# Mutating a minibinder against a Secundilactobacillus hydrocarbon binding protein

The target is a hydrocarbon binding protein from Secundilactobacillus.

Target sequence, possibly a single domain: MEKIMDNQIYAHYLNDPATAPLFGKALLRDVVLTDILGADAGNIAYWEGKQLARRFELGNVTDIALFFEQAQLGHLTLDKQTAKEWRFTLTGLPVSARLSYTETAAPFMLEAGFLAQSVEQMIGVVAETEAQDPQKNRHADAVSLIVHLDPKDATSDPHELNPMTLTHPDTPSAPQG

Starting minibinder: MRTRRERERALREMRRDKRRIRRELEEVLRDYDPTPKEEFRARLLLHLIDDIDLQDFEPFSEIASRLVRRIIERAR

Co-folded model of the target and the binder:
Amino acid sequence: MEKIMDNQIYAHYLNDPATAPLFGKALLRDVVLTDILGADAGNIAYWEGKQLARRFELGNVTDIALFFEQAQLGHLTLDKQTAKEWRFTLTGLPVSARLSYTETAAPFMLEAGFLAQSVEQMIGVVAETEAQDPQKNRHADAVSLIVHLDPKDATSDPHELNPMTLTHPDTPSAPQG
Amino acid sequence: MRTRRERERALREMRRDKRRIRRELEEVLRDYDPTPKEEFRARLLLHLIDDIDLQDFEPFSEIASRLVRRIIERAR
Repeated sequence: MEKIMDNQIYAHYLNDPATAPLFGKALLRDVVLTDILGADAGNIAYWEGKQLARRFELGNVTDIALFFEQAQLGHLTLDKQTAKEWRFTLTGLPVSARLSYTETAAPFMLEAGFLAQSVEQMIGVVAETEAQDPQKNRHADAVSLIVHLDPKDATSDPHELNPMTLTHPDTPSAPQG
Repeated sequence: MRTRRERERALREMRRDKRRIRRELEEVLRDYDPTPKEEFRARLLLHLIDDIDLQDFEPFSEIASRLVRRIIERAR
């Protein structure tokens, strides 16, 4: 395993023109917030992800995937859907760049929490998301996000979702709707 | 699987525990001179606590209690 020097996040993002635009977000999320939050950063990110989903309500998987693209979280696809499990894969440059930089076991907990709460709001059943990003597979360019559902565990208020209207994909710098 | 009455009881117990945890976090912020990072973490947990659901409460409670305990022990 190659040792990472103190300034390696800078070189990691700035040596590739494709990742250079991601540096500011990486600085805030992977350096500043990690430093402030400490060992519990993963759990806190999961809960903040749920808070984001409560604020940015989305009504279907297509809109969740579009929101992930617009926020530069990655390309989200739904691979499998059953009553007990929705399995997603998250890919793309925002994902691969973070996977190749960090050695943390849980770098995608914000996304996991957002997905858990979004699905729970959509279907009215308690949901929790497992982020399967094994540290030993540093060459993977993807993370599996497995939403576990308990069909017998209904939420207290499953029918008050008011989804936001997302900006069209061909208007990449449009104001929030 | 929980019945409706078991779920209602669990929710009442969680709300009671949230009030206790909120008081403990507020106490350490007021009386124990937390470091800047400890203060930020405590205020963030106070911000989150009202929206923590039953399924998240156990790990939330453990993290909040550990922070409170750490601040008190460091101040001794």

All structures and binding outcomes here come from computation, not from measurement.

## Design 1: I63K and R66L

Introduced into helix 3 of the starting binder, I63K and R66L give a predicted affinity that is severely compromised. Lys63 keeps the isoleucine's contacts with target Asp40, Asn43 and Trp47 and adds a salt bridge to Asp40. Leu66 gives up the arginine's bridge to that same aspartate and finds no lasting partner. The relocated charge may be a poor substitute, or may be unwelcome where a nonpolar side chain sat. The starting binder remains the parent.

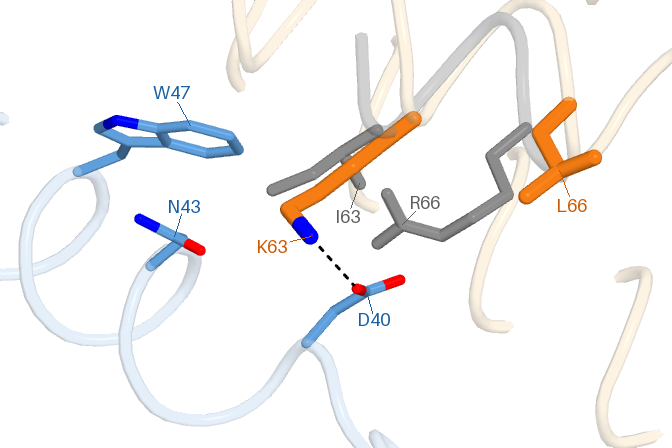
I63K and R66L beside target Asp40, Asn43 and Trp47, with old side chains gray, new ones orange and target residues blue. The close-ups each come from a single predicted structure, whose polar contacts are dashed; the text goes by what most predictions agree on, which may be fewer bonds.

## Design 2: M1G and P59K

Variant M1G/P59K, modelled against the target, shows a gain in affinity. At the binder's N-terminus, Met1 rests against target Lys152, whereas Gly1 makes a backbone hydrogen bond to target Asp150. In helix 3, Pro59 only grazes target Trp47, but Lys59 lies against both Trp47 and Asn43. Lysine reaches farther and generally suits a helix better than proline, though either mutation could supply the gain. This design becomes the parent.

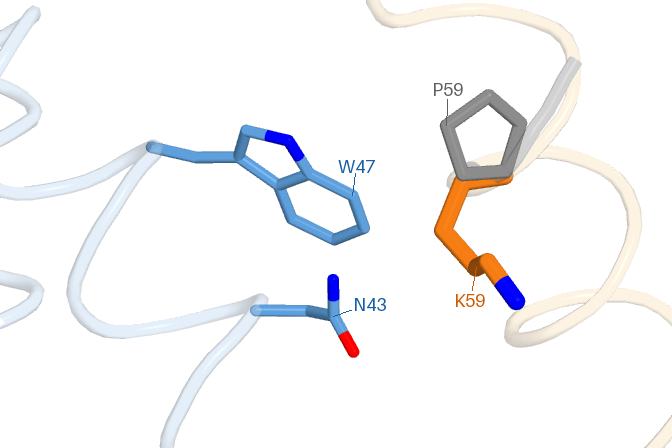
P59K with target Asn43 and Trp47.

## Design 3: L44M and I63V

Built from the new parent, the L44M/I63V variant is predicted to be the stronger binder. In helix 2, Met44 retains leucine's contact with target Ile44, and its longer, flexible chain also reaches target Glu48. The smaller Val63 lets go of target Asn43 but stays against Asp40 and Trp47. Binder Arg41 also gains a hydrogen bond to the backbone of target Leu37, so helix 2 may be seated better. Both mutations pass into the parent.

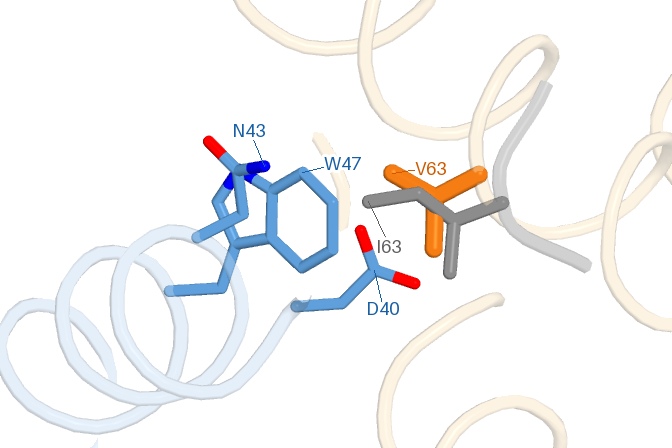
I63V with target Asp40, Asn43 and Trp47.

## Design 4: D51G and D53T

With D51G and D53T introduced, computed affinity is essentially conserved. In helix 2, Gly51 loses the aspartate's packing and hydrogen bond with target Gln51 but keeps the backbone hydrogen bond to target Arg54. In the following loop, Thr53 merely brushes target Lys50, Arg54 and Ser156. It lacks the aspartate's salt bridge to Arg54 but also its repulsion from target Glu120, and these effects may cancel. The parent is retained.

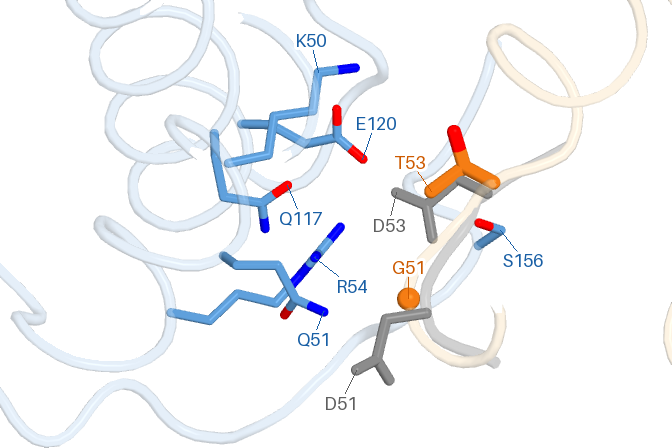
D51G and D53T with target Lys50, Gln51, Arg54, Glu120 and Ser156.

## Design 5: Q55D and R76Q

Variant Q55D/R76Q shows no real change in predicted affinity. In helix 3, Gln55 hydrogen-bonds to target Glu120 and touches Val126 and Glu128. Asp55 keeps only the Glu128 contact and brings negative charge near target Glu128 and Asp153, while binder Asp53 moves its salt bridge from target Arg54 to Lys50. Neither residue at binder position 76 engages the target steadily. The contacts do not explain this tolerance. Neither mutation is kept.

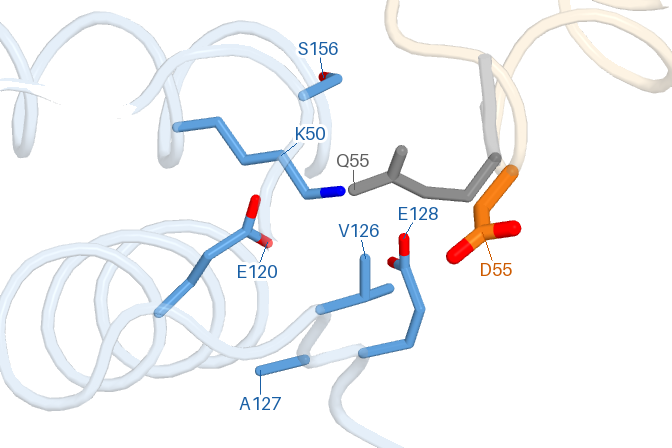
Q55D with target Lys50, Glu120, Val126 and Glu128.

## Design 6: D51W and V63D

Made from the parent, the D51W/V63D variant is expected to be by far the weaker binder. It cannot be placed reliably on the target, so its contacts are unknown. Tryptophan may be too bulky where binder Asp51 meets target Gln51 and Arg54. Asp63 would put a negative charge against target Asp40 and Trp47, a plausible source of repulsion. Both mutations are dropped.

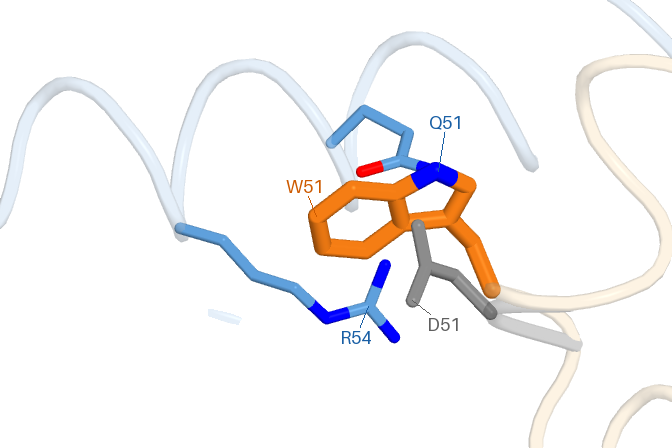
D51W laid onto the parent's pose, with target Gln51 and Arg54.

## Design 7: K59Y and R66K

Placed in helix 3, K59Y and R66K give a sharply reduced predicted affinity. Tyr59 touches target Asn43 but loses the lysine's contact with Trp47. Lys66, although still positive, does not maintain the salt bridge to target Asp40, perhaps because it is shorter than arginine. A new hydrogen bond from binder Arg7 to the backbone of target Thr155 apparently cannot compensate. The parent stands.

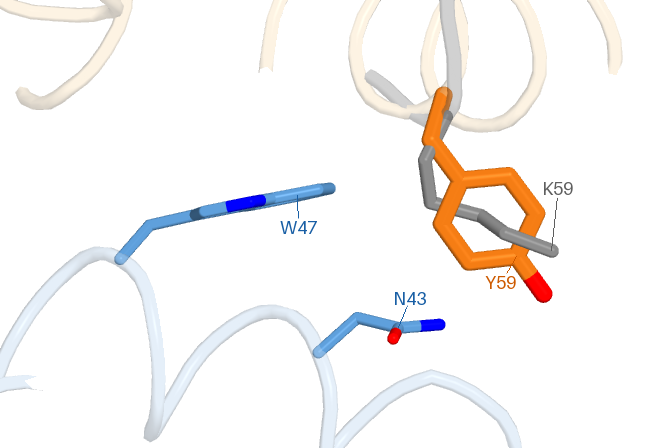
K59Y with target Asn43 and Trp47.

## Design 8: R41Y and K59W

Variant R41Y/K59W, modelled against the target, shows a large loss in affinity. In helix 2, Arg41 hydrogen-bonds to the backbone of target Ile36 and Leu37. Tyr41 bonds to target Asp40 instead and lies against Leu37, Asp40 and Ile44. Binder Lys37 also loses target Asp35, and binder Met44 loses target Ile44. Since Trp59 keeps target Asn43 and Trp47 and adds Tyr46, the disturbance along helix 2 is a plausible cause, though it is not isolated. Neither mutation is carried forward.

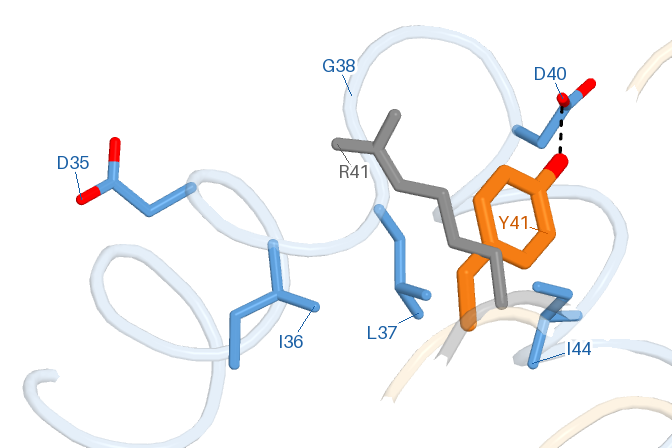
R41Y with target Asp35, Ile36, Leu37, Asp40 and Ile44.

## Design 9: K37R and K59E

Derived from the parent, the K37R/K59E variant is predicted to be the weaker binder. In helix 2, Lys37 forms a salt bridge with target Asp35, whereas Arg37 only skims Asp35 and Ile36. Glu59 still meets target Asn43 and Trp47 and adds a hydrogen bond to Asn43. The cost could come from the lost bridge, or from bringing an acid to a target helix that already carries acidic groups. The parent is unchanged.

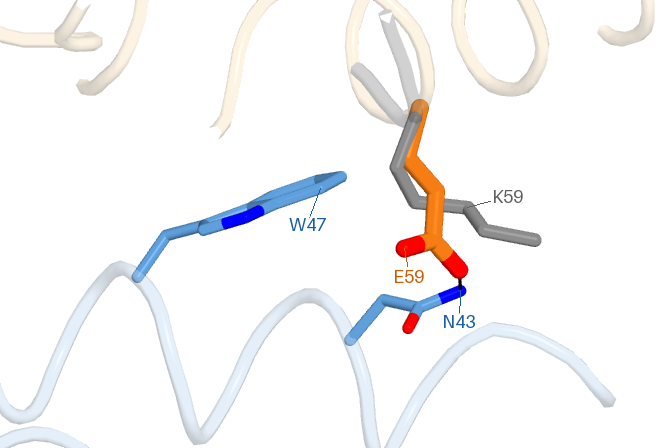
K59E with target Asn43 and Trp47.

## Design 10: H47N and F60E

Introducing H47N and F60E leaves computed affinity badly compromised. No dependable model of the complex emerges. In the parent, His47 on helix 2 hardly reaches target Glu48, while Phe60 on helix 3 sits against target Trp47. Exchanging that aromatic partner for a carboxylate is probably costly, although H47N may contribute. Both are discarded.

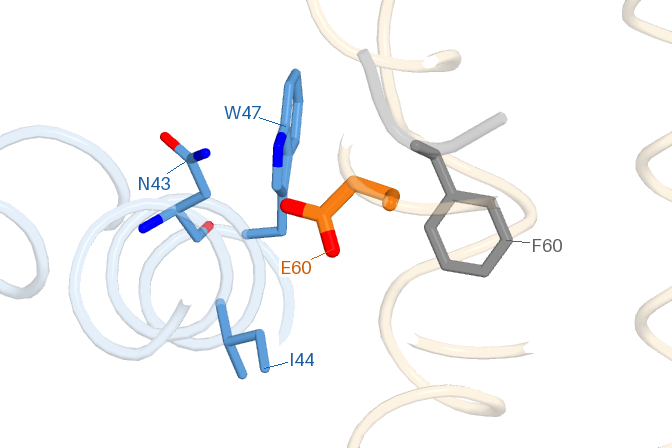
F60E with target Asn43, Ile44 and Trp47.

## Design 11: D56N and F60I

For variant D56N/F60I, the prediction is a loss in affinity. Both helix 3 positions still touch target Trp47, though isoleucine lacks phenylalanine's flat ring. Asn56 trades the aspartate's salt bridge with target Lys50 for a hydrogen bond to target Glu128, previously a like-charged neighbour. Binder Asp53 picks up Lys50, and binder Asp51 loses target Gln51. Relieving the repulsion seems not to repay these losses, and the parent stays.

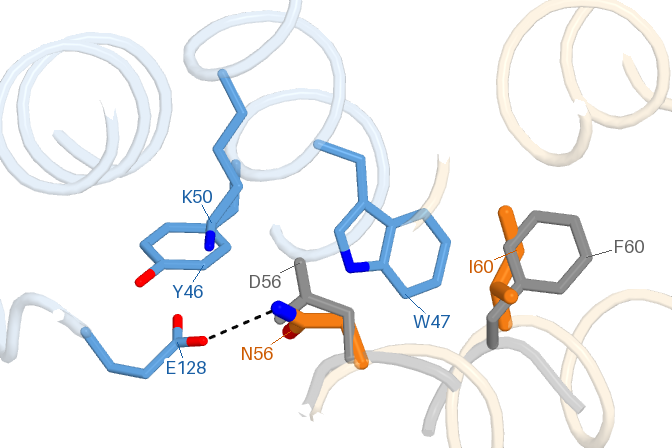
D56N and F60I with target Tyr46, Trp47, Lys50 and Glu128.

## Design 12: K59H and R66N

Built on the parent, the K59H/R66N variant is expected to bind more weakly. His59 makes only glancing contact with target Asn43 and Trp47, where lysine lies snugly. Asn66 gives up the salt bridge to target Asp40. Binder Arg70 takes over that bridge and binder Arg41 gains a hydrogen bond to the backbone of target Asp35, which may cushion the loss. Neither mutation is adopted.

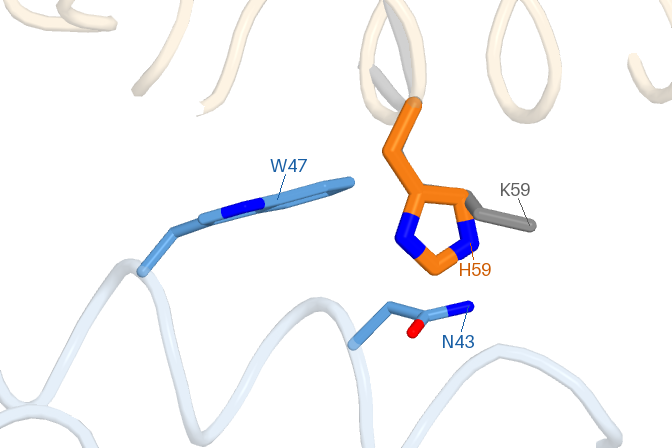
K59H with target Asn43 and Trp47.

## Design 13: Q55N and V63I

Introduced together, Q55N and V63I give a predicted affinity that is roughly conserved. The shorter Asn55 leaves target Glu120 and Val126 and hydrogen-bonds to Glu128. Ile63, the starting residue, regains target Asn43, and binder Asp53 switches from target Arg54 to Lys50. This hints that L44M mattered more than I63V in design 3, although Q55N clouds the comparison. The parent is kept.

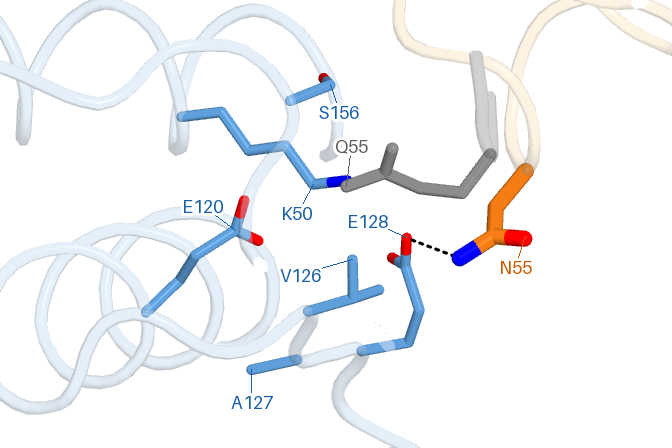
Q55N with target Lys50, Glu120, Val126 and Glu128.

## Design 14: R7E and K37H

Variant R7E/K37H shows a drop in computed affinity. In helix 1, Arg7 lightly touches target Asp153, Ala154 and Ser156, while Glu7 has no stable contact. His37 rests against target Asp35 and Ile36 but, being mostly neutral, lacks lysine's salt bridge. Binder Arg41 adds a hydrogen bond to the Asp35 backbone. Each mutation removes positive charge near a target aspartate, so either could be responsible. The parent remains.

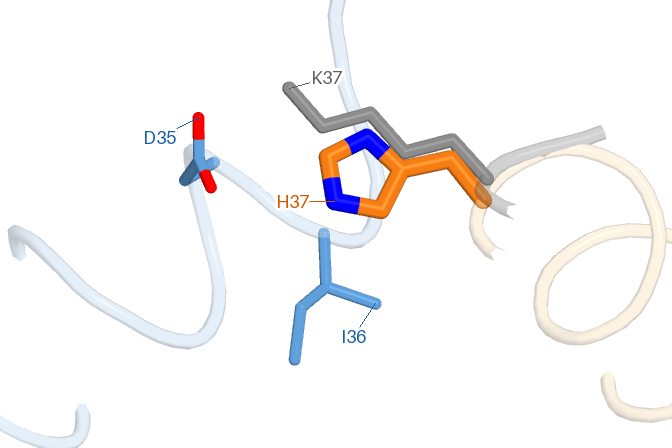
K37H with target Asp35 and Ile36.

## Design 15: F40V and K59R

Made from the parent, the F40V/K59R variant is predicted to bind about as strongly. In helix 2, Val40 keeps phenylalanine's contact with target Ile36 but no longer reaches Leu37. Arg59 lies against target Asn43 and Trp47 as lysine does, suggesting that either long, positive side chain fits. Neither mutation is taken up.

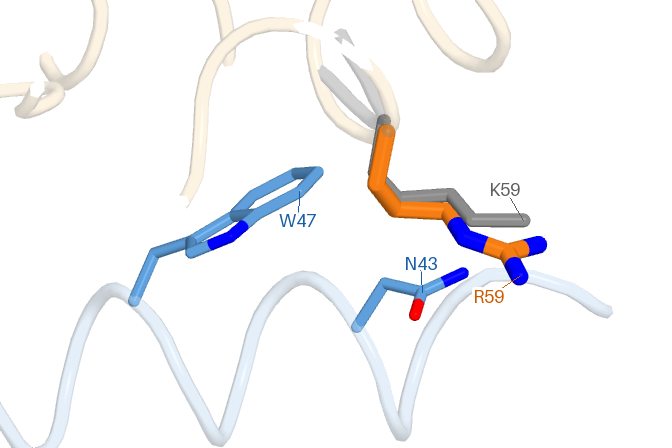
K59R with target Asn43 and Trp47.

## What the predictions favor

The best design is design 3, carrying M1G, L44M, P59K and I63V. It is predicted to bind far better than the start, and its interface is modelled with confidence.

Final sequence: GRTRRERERALREMRRDKRRIRRELEEVLRDYDPTPKEEFRARMLLHLIDDIDLQDFEKFSEVASRLVRRIIERAR

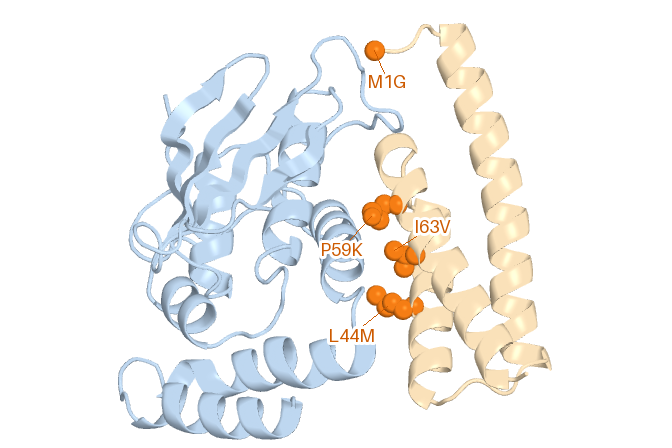
The final complex, with the target pale blue, the binder pale orange and side chains that differ from the start as orange spheres.

The predictions favor a binder that surrounds target Trp47, here using Leu48, Ile52, Asp56, Lys59, Phe60 and Val63. Because the mutations come in pairs, individual preferences are inferences. On the binder, they point to an aromatic ring at 60, lysine or arginine at 59, valine or isoleucine at 63, and methionine at 44.

Around that core, the favored binder keeps salt bridges from Lys37 to target Asp35, from Asp56 to target Lys50 and from Arg66 to target Asp40, while its Arg41 holds the target backbone. Matching the charge may not suffice, since swapping lysine and arginine at binder position 37 or 66 loses the bridge.

Binder positions 40, 51, 53 and 55 appear to tolerate smaller side chains. The predictions argue against charge at 60 or 63, rings or an acid at 59, and bulky aromatics at 41 or 51.